Target, phosphoribosylamine--glycine ligase from Corynebacterium (possibly a single domain of it): MSSVFTKIINGELPGRFIYRDDKVAAFLTIEPVAYGHTLVVPVEEVDKWTDIDQATWADMNDIAQQIGDGVIECFGSERAGYMIAGFEVPHAHIHIFPANDMSGYNLSTIMAADETDPAKMDDAAAKLRNFLGTDQNGYLP

Starting binder, a nanobody numbered sequentially along its chain: QVQLQESGGGLVQPGGSLRLSCAASGSISSFLAMGWYRQPPGKQREWVATILRDGGTNYADSVKGRFAISRDNAKNTVYLQMNDLKPEDTAVYYCNAMRLRGDSWGQGTQVTVSS

Backbone model:
Amino acid sequence: MSSVFTKIINGELPGRFIYRDDKVAAFLTIEPVAYGHTLVVPVEEVDKWTDIDQATWADMNDIAQQIGDGVIECFGSERAGYMIAGFEVPHAHIHIFPANDMSGYNLSTIMAADETDPAKMDDAAAKLRNFLGTDQNGYLP
Amino acid sequence: QVQLQESGGGLVQPGGSLRLSCAASGSISSFLAMGWYRQPPGKQREWVATILRDGGTNYADSVKGRFAISRDNAKNTVYLQMNDLKPEDTAVYYCNAMRLRGDSWGQGTQVTVSS
Repeated sequence: MSSVFTKIINGELPGRFIYRDDKVAAFLTIEPVAYGHTLVVPVEEVDKWTDIDQATWADMNDIAQQIGDGVIECFGSERAGYMIAGFEVPHAHIHIFPANDMSGYNLSTIMAADETDPAKMDDAAAKLRNFLGTDQNGYLP
Repeated sequence: QVQLQESGGGLVQPGGSLRLSCAASGSISSFLAMGWYRQPPGKQREWVATILRDGGTNYADSVKGRFAISRDNAKNTVYLQMNDLKPEDTAVYYCNAMRLRGDSWGQGTQVTVSS
């Protein structure tokens, strides 16, 4: 059985991709703490981040760091938040999000999917893609 | 756990139409999405269509323009309207309810497109 993130990668569910290649995908979460909140995931479905192949893990963190820079630049936050929880979706994912204080780490304050503005979500994705130099599908030229 | 039961399959000639139904034993509005998959003879199960909680739909390229997914939350039922059926559409069709922690699947209903 495939995870929700595998379904997004395969096109079975929609996703606003920021970056993707054969090993790593990054897309906006549909339940963000703030616009620009991105998930960085391995394309291979691995449940626990501690089980990810080391080369893939290194690639994920390289991409996560670049997205963190993009979040600060595009959304003007003081920092980029970085967090792994992993208790809901059994597919490893790094949360990268704009953060101005510790309240940004309070995932109980997420916007539900029907509380987000699709135009703001599209704008956030476009800004981050432009920062990274990726196309509308998250690929480098 | 939610139980899903498909119906509406059968034998149909090329160019014909069928409407599949998927009745759920509980509320379908609580899932992230509902979908249809199919397994052609001797092949792996493949995705056909998805309907999101907000009503958005998406389709595999092979069925775009011919199939339409819809739902009735009051009846806890998802539908797949299949038009302009082709022999390649012959498969067992499965209903799927998507959650963050795994899926629920129906038993499947056979669709056979043959002259």

The site comprised the target's N-terminal M1 and S2, the helical residues V4 and K7, and loops containing G11 to P14, I30 and E31, and F87 to P90. All structures and outcomes described here were computed, so every statement about binding is a prediction and not a measurement.

In the starting model, the binder's Y37, W47, T50, L52 and N58 met the target's G11 to P14 loop. Its CDR3 reached from the target's K7 and L13 to E88 and V89, while its L32 lay against V4 and its W105 against M1. All mutations below were in the binder.

## Trial 1

T50L/L100A/D103N seemed, by prediction, to bind far less strongly than the starting design. In CDR2, T50 had hydrogen-bonded to the backbone of target E12. In CDR3, L100 had packed against target V89, and D103 had formed a salt bridge with target K7. The mutations removed a hydroxyl, a nonpolar contact and a charge at once, and the variant could not be placed reliably on the target.

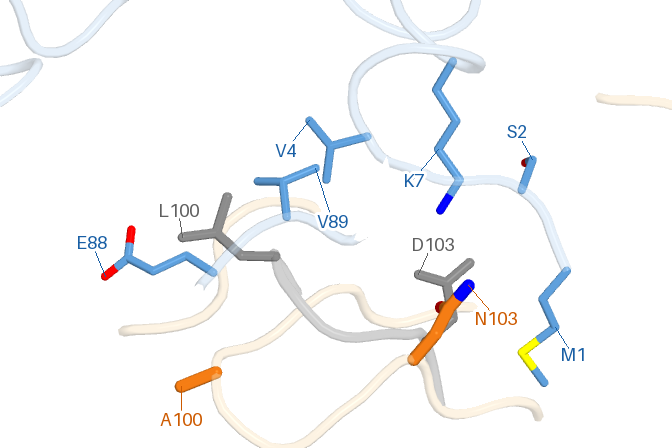
L100A/D103N overlaid on the earlier design's pose near target K7, E88 and V89, with old side chains gray, new ones orange and target residues blue. These views use one predicted model apiece and draw its polar contacts as dashes; the text follows the consensus of the predictions, so the two can differ.

## Trial 2

T50P/N58Y, both in CDR2, was a large predicted setback. T50 and N58 had hydrogen-bonded to the backbone of target E12 and G11, respectively. Proline has no hydroxyl and can distort a strand, and tyrosine is much bulkier than asparagine. Either might explain why no dependable complex emerged.

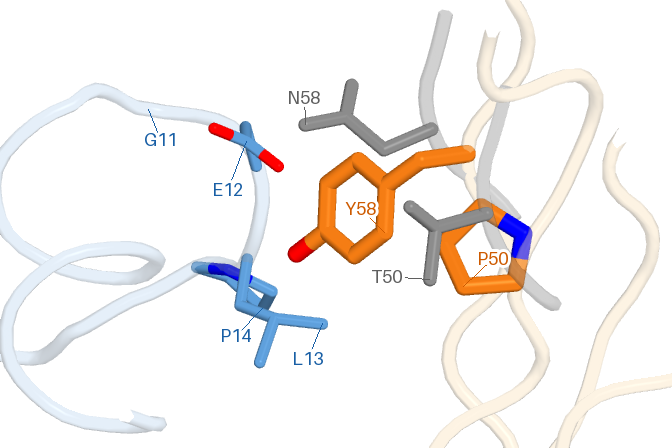
T50P/N58Y beside target G11, E12, L13 and P14.

## Trial 3

When A33Y/D103S was introduced, the predicted complex was far weaker, and its geometry was uncertain. A33 in CDR1 had only grazed target L13, and there may have been no room for a ring. Serine at 103 could not replace the charge that had paired with target K7.

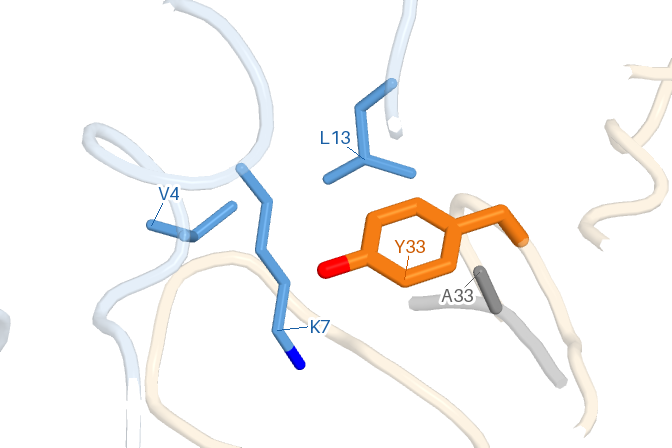
A33Y near target V4, K7 and L13.

## Trial 4

With F31I/M98W/R101G included, the binder was expected to fall far short of the starting design. F31 in CDR1 had made no lasting contact, but in CDR3, M98 had packed against target K7 and L13, and R101 against E88. No reliable binding mode was found. A rigid indole may have fitted poorly where flexible methionine lay, while glycine gave up the side chain at 101 entirely.

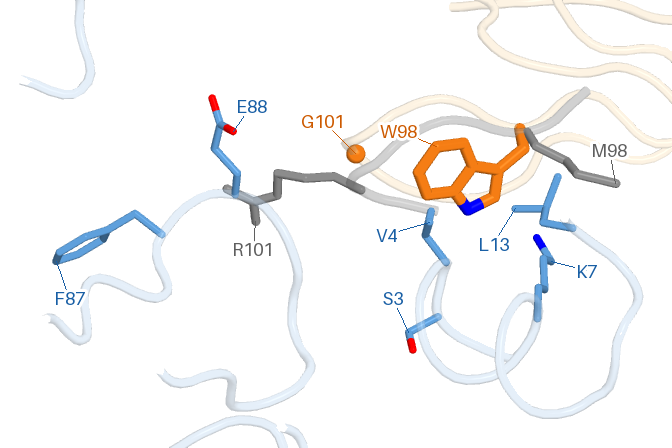
M98W/R101G overlaid on the earlier design's pose near target K7, L13, F87 and E88.

## Trial 5

The L32E/N96T variant appeared in the model to bind about as strongly as the starting design, and it was not kept. L32 in CDR1 had rested on target V4, and N96 in CDR3 had brushed K7; neither replacement held a steady contact. Binder M98 also lost its packing on L13. However, binder L100 now packed against V4, which may have offset the losses.

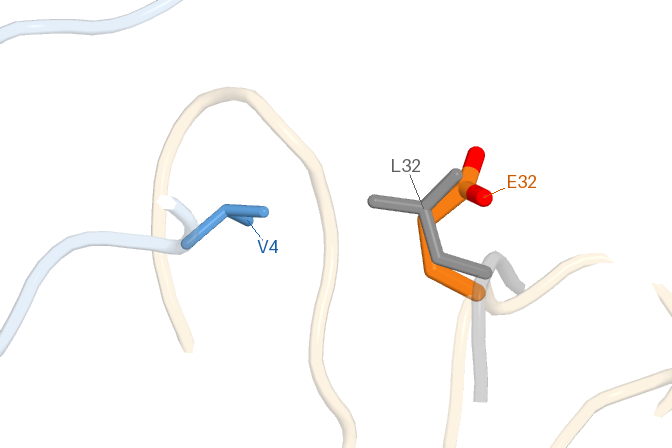
L32E near target V4.

## Trial 6

L52F/L100I was predicted to be a major step backward. L52 in CDR2 had packed against target P14, and L100 against V89. Both replacements were hydrophobic, yet the variant had no well-defined position on the target. Shape may therefore have mattered, since phenylalanine is larger than leucine and isoleucine branches closer to the backbone.

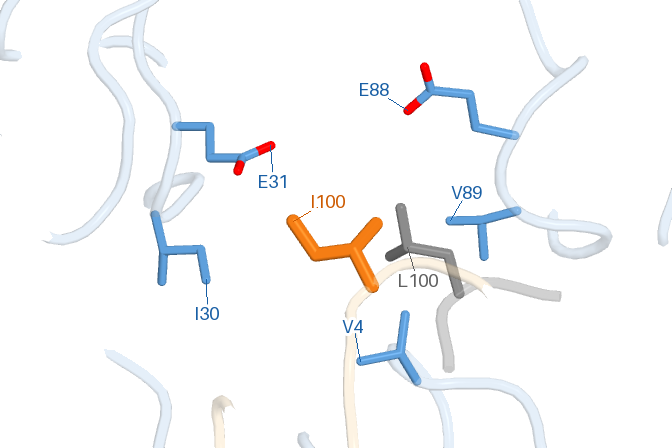
L100I near target V4, E31, E88 and V89.

## Trial 7

Introducing L32I/R99N gave a tighter predicted complex, and this variant became the best design so far. I32 touched target V4 more lightly than leucine had, and N99 in CDR3 only skimmed V4, as arginine had. Framework residue W105 lost its packing on target M1. These contacts did not explain the gain.

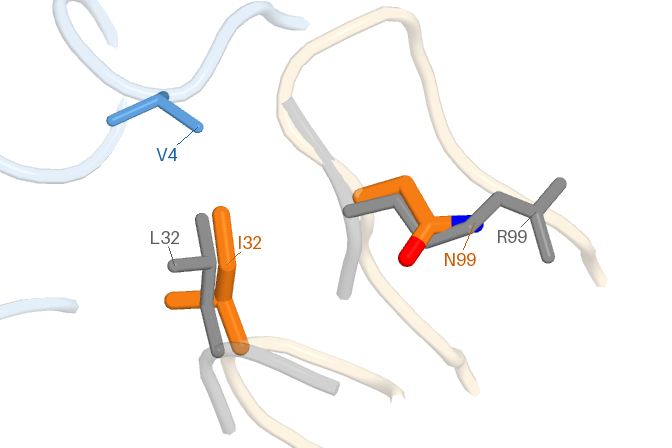
L32I/R99N near target V4.

## Trial 8

Carrying N58A/R101H, the binder was expected to underperform the best design so far by a wide margin. A58 lost the hydrogen bond to the backbone of target G11 and hardly reached that residue. R101 had by this stage been hydrogen-bonding to the backbone of target F87, whereas the shorter histidine only packed against E88. Losing two backbone hydrogen bonds with little in return probably accounted for the decline.

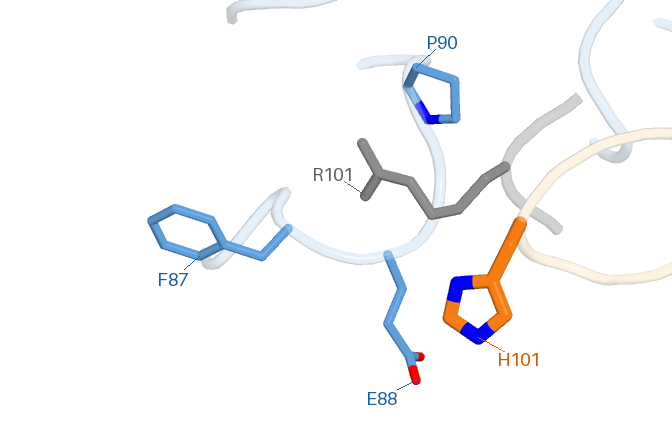
R101H beside target F87, E88 and P90.

## Trial 9

N58L/L100R seemed, as modelled, to bind far more strongly than the best design so far, and replaced it. L58 exchanged the hydrogen bond to target G11 for packing against L13 and P14, a nonpolar surface suited to leucine. L100 had packed against target V4, E88 and V89. Arginine kept the latter two contacts and added salt bridges to E31 and E88, so its charge complemented this acidic patch. Either mutation, or both, could have driven the gain.

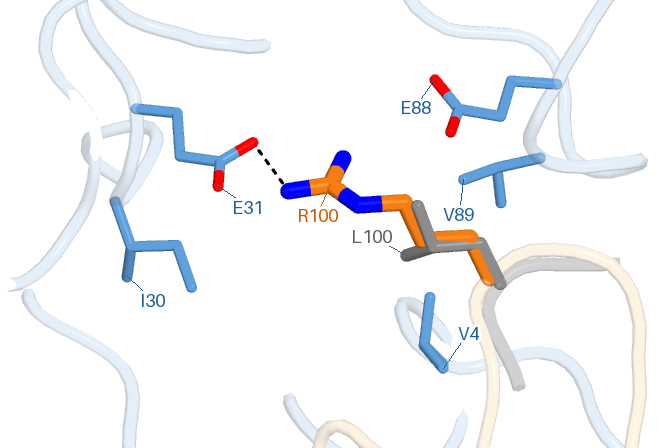
L100R among target V4, I30, E31, E88 and V89.

## Trial 10

L58N/N99D was likely a setback for predicted binding. N58 recovered its hydrogen bond to target G11 but gave up the packing on L13 and P14. D99 remained at the fringe of target V4, and binder R101 gained packing on E88. The result suggested that nonpolar contact at 58 was worth more than the hydrogen bond, although the new charge at 99 could also have been costly.

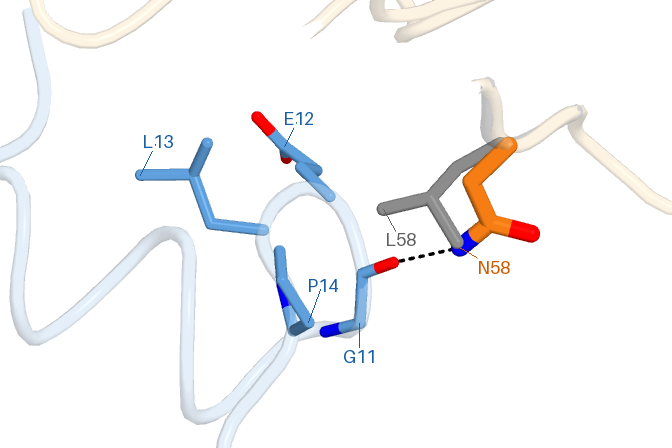
L58N beside target G11, E12, L13 and P14.

## Trial 11

When R53P/G55D/N96L was introduced, the computed complex was tighter, and the variant became the best design so far. CDR2 positions 53 and 55 had no persistent target contact before or after, and L96 only brushed target K7, as asparagine had. Elsewhere, binder I32 gained packing on target L13, while Y37 lost packing on E12 but retained a hydrogen bond to it. The benefit may have been indirect, perhaps through proline stiffening CDR2, but the contacts did not settle this.

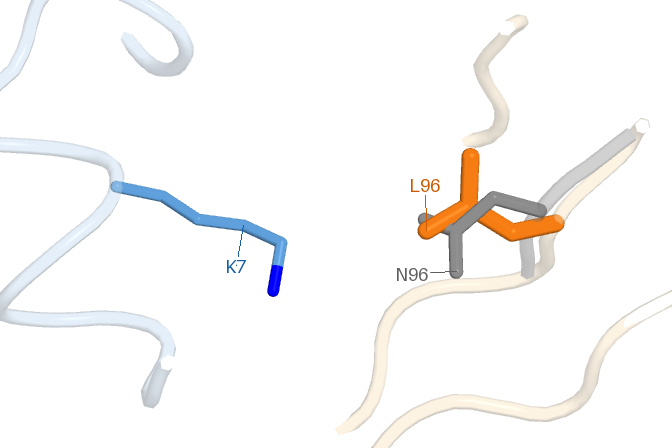
N96L near target K7.

## Trial 12

With I32Y/L52F/L58N present, the binder was predicted to trail far behind the best design so far. The three original side chains had together covered target L13 and P14. Exchanging them for two aromatic rings and a polar amide left no trustworthy model of the complex. As with the earlier L52F variant, added bulk may have disrupted a close aliphatic fit.

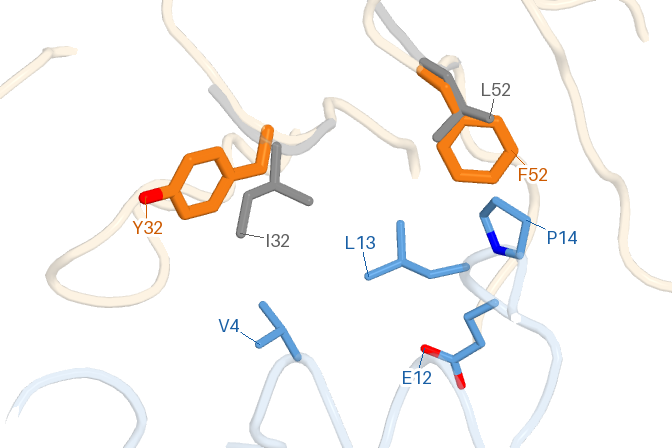
I32Y/L52F overlaid on the earlier design's pose near target V4, E12, L13 and P14.

## Trial 13

The T50A/R100L variant seemed to bind less strongly than the best design so far, according to the prediction. A50 could not hydrogen-bond to the backbone of target E12 and made only slight contact with it. L100 packed against target E88 and V89 but lacked the salt bridge to E31, and binder I32 lost its packing on L13. The complex kept a defined pose, and the two missing polar interactions were a plausible cause of the decline.

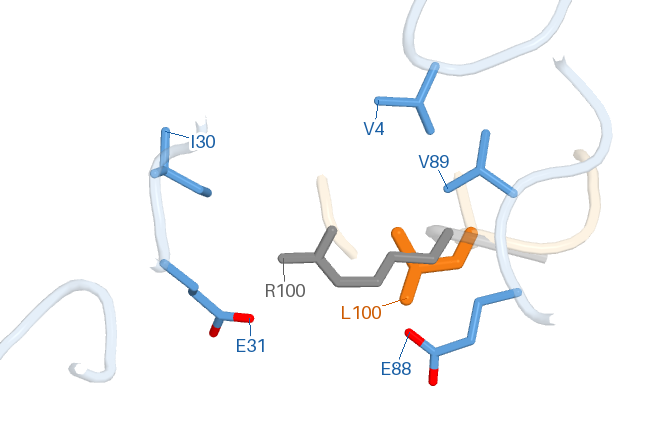
R100L among target V4, I30, E31, E88 and V89.

## Trial 14

T50I/N99H was a severe predicted setback. Isoleucine shares threonine's branching but lacks its hydroxyl, and I50 only grazed target E12 and L13. H99 stayed marginal to target V4. Binder R100 gained a salt bridge to E88, but I32 lost its packing on L13 and L58 its packing on P14. The larger side chain at 50 may have displaced the target loop from these neighbors as well as forfeiting the hydrogen bond.

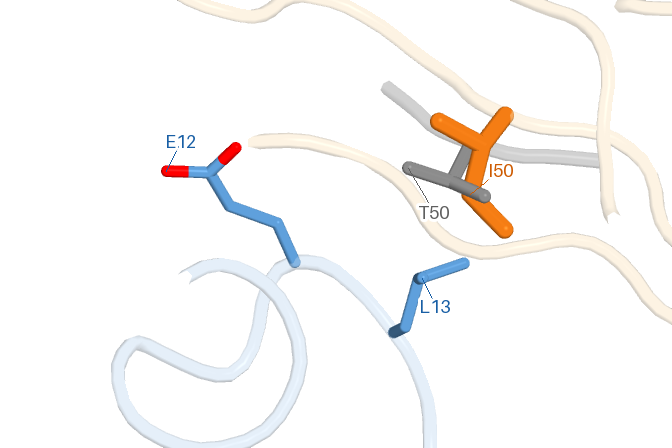
T50I beside target E12 and L13.

## Trial 15

Once A33P/D103N was introduced, the predicted complex was far weaker and no longer had a reliable arrangement. Asparagine nearly matches aspartate in size but cannot form the salt bridge with target K7, which pointed to the charge as important. Proline at 33, where alanine had lightly touched target L13, could also have distorted the end of CDR1.

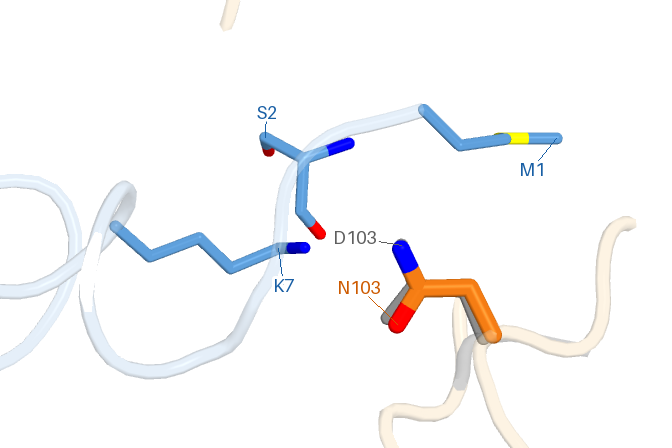
D103N overlaid on the earlier design's pose near target M1, S2 and K7.

## Trial 16

With R101P/D103R included, the binder was expected to perform far below the best design so far. Proline removed the side chain that had packed against target E88 and hydrogen-bonded to the F87 backbone. Arginine at 103 put a positive charge where aspartate had paired with target K7. Repulsion and a constrained CDR3 may both have contributed to the lack of a credible pose.

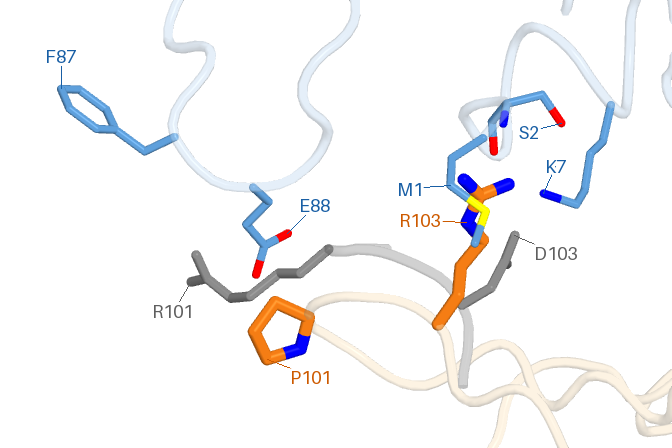
R101P/D103R overlaid on the earlier design's pose near target M1, K7, F87 and E88.

## Trial 17

T50Y/N99W appeared by prediction to bind far less strongly than the best design so far, and its placement on the target was unresolved. Tyrosine has a hydroxyl, but probably held it too far out to reproduce threonine's bond to the backbone of target E12. Tryptophan added further bulk at 99, where asparagine had only skimmed target V4.

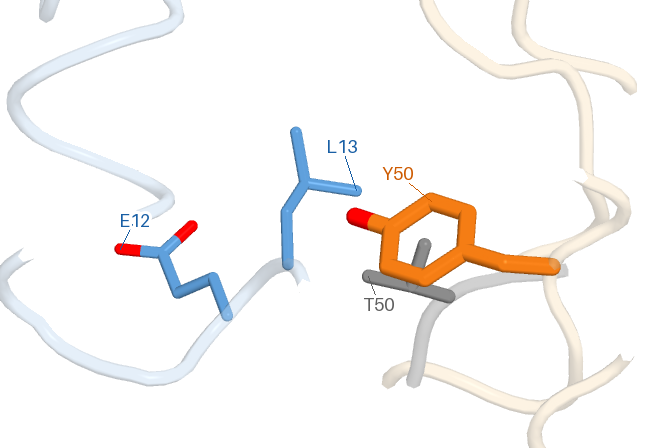
T50Y beside target E12 and L13.

## Final design and target preferences

The best design overall was the one from trial 11: QVQLQESGGGLVQPGGSLRLSCAASGSISSFIAMGWYRQPPGKQREWVATILPDDGTLYADSVKGRFAISRDNAKNTVYLQMNDLKPEDTAVYYCLAMNRRGDSWGQGTQVTVSS

It carried L32I/R53P/G55D/N58L/N96L/R99N/L100R, accumulated in trials 7, 9 and 11. It was predicted to bind far more strongly than the starting design, and its interface was modelled with confidence.

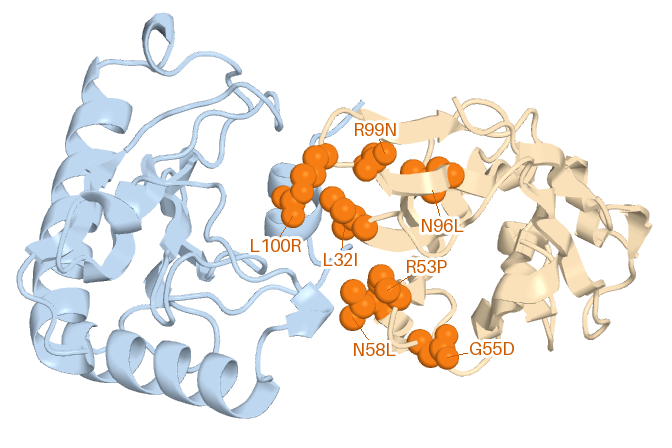
The whole final complex, with the target pale blue, the binder pale orange and side chains that differ from the start shown as orange spheres.

Because mutations were always made in groups, preferences at single positions remained inferences. Around the target's L13 and P14, the predictions favored aliphatic side chains: binder I32, L52 and L58, with M98 spanning K7 and L13. At target E12 they favored the small, hydrogen-bonding T50, alongside framework residues Y37 and W47, which were never varied; nor was W105, which rested on target M1. In CDR3 they favored complementary charges, with D103 facing target K7, R100 reaching E31 while packing on V89, and R101 lying against E88 and bonding to the F87 backbone.

The predictions disfavored every variant that replaced T50, R101 or D103, and every one that placed an aromatic ring at 32, 33, 50, 52, 58, 98 or 99. Overall, they favored compact nonpolar packing on the L13 and P14 loop, preserved backbone hydrogen bonds to E12 and F87, an acid opposite K7, and long basic side chains opposite E31 and E88.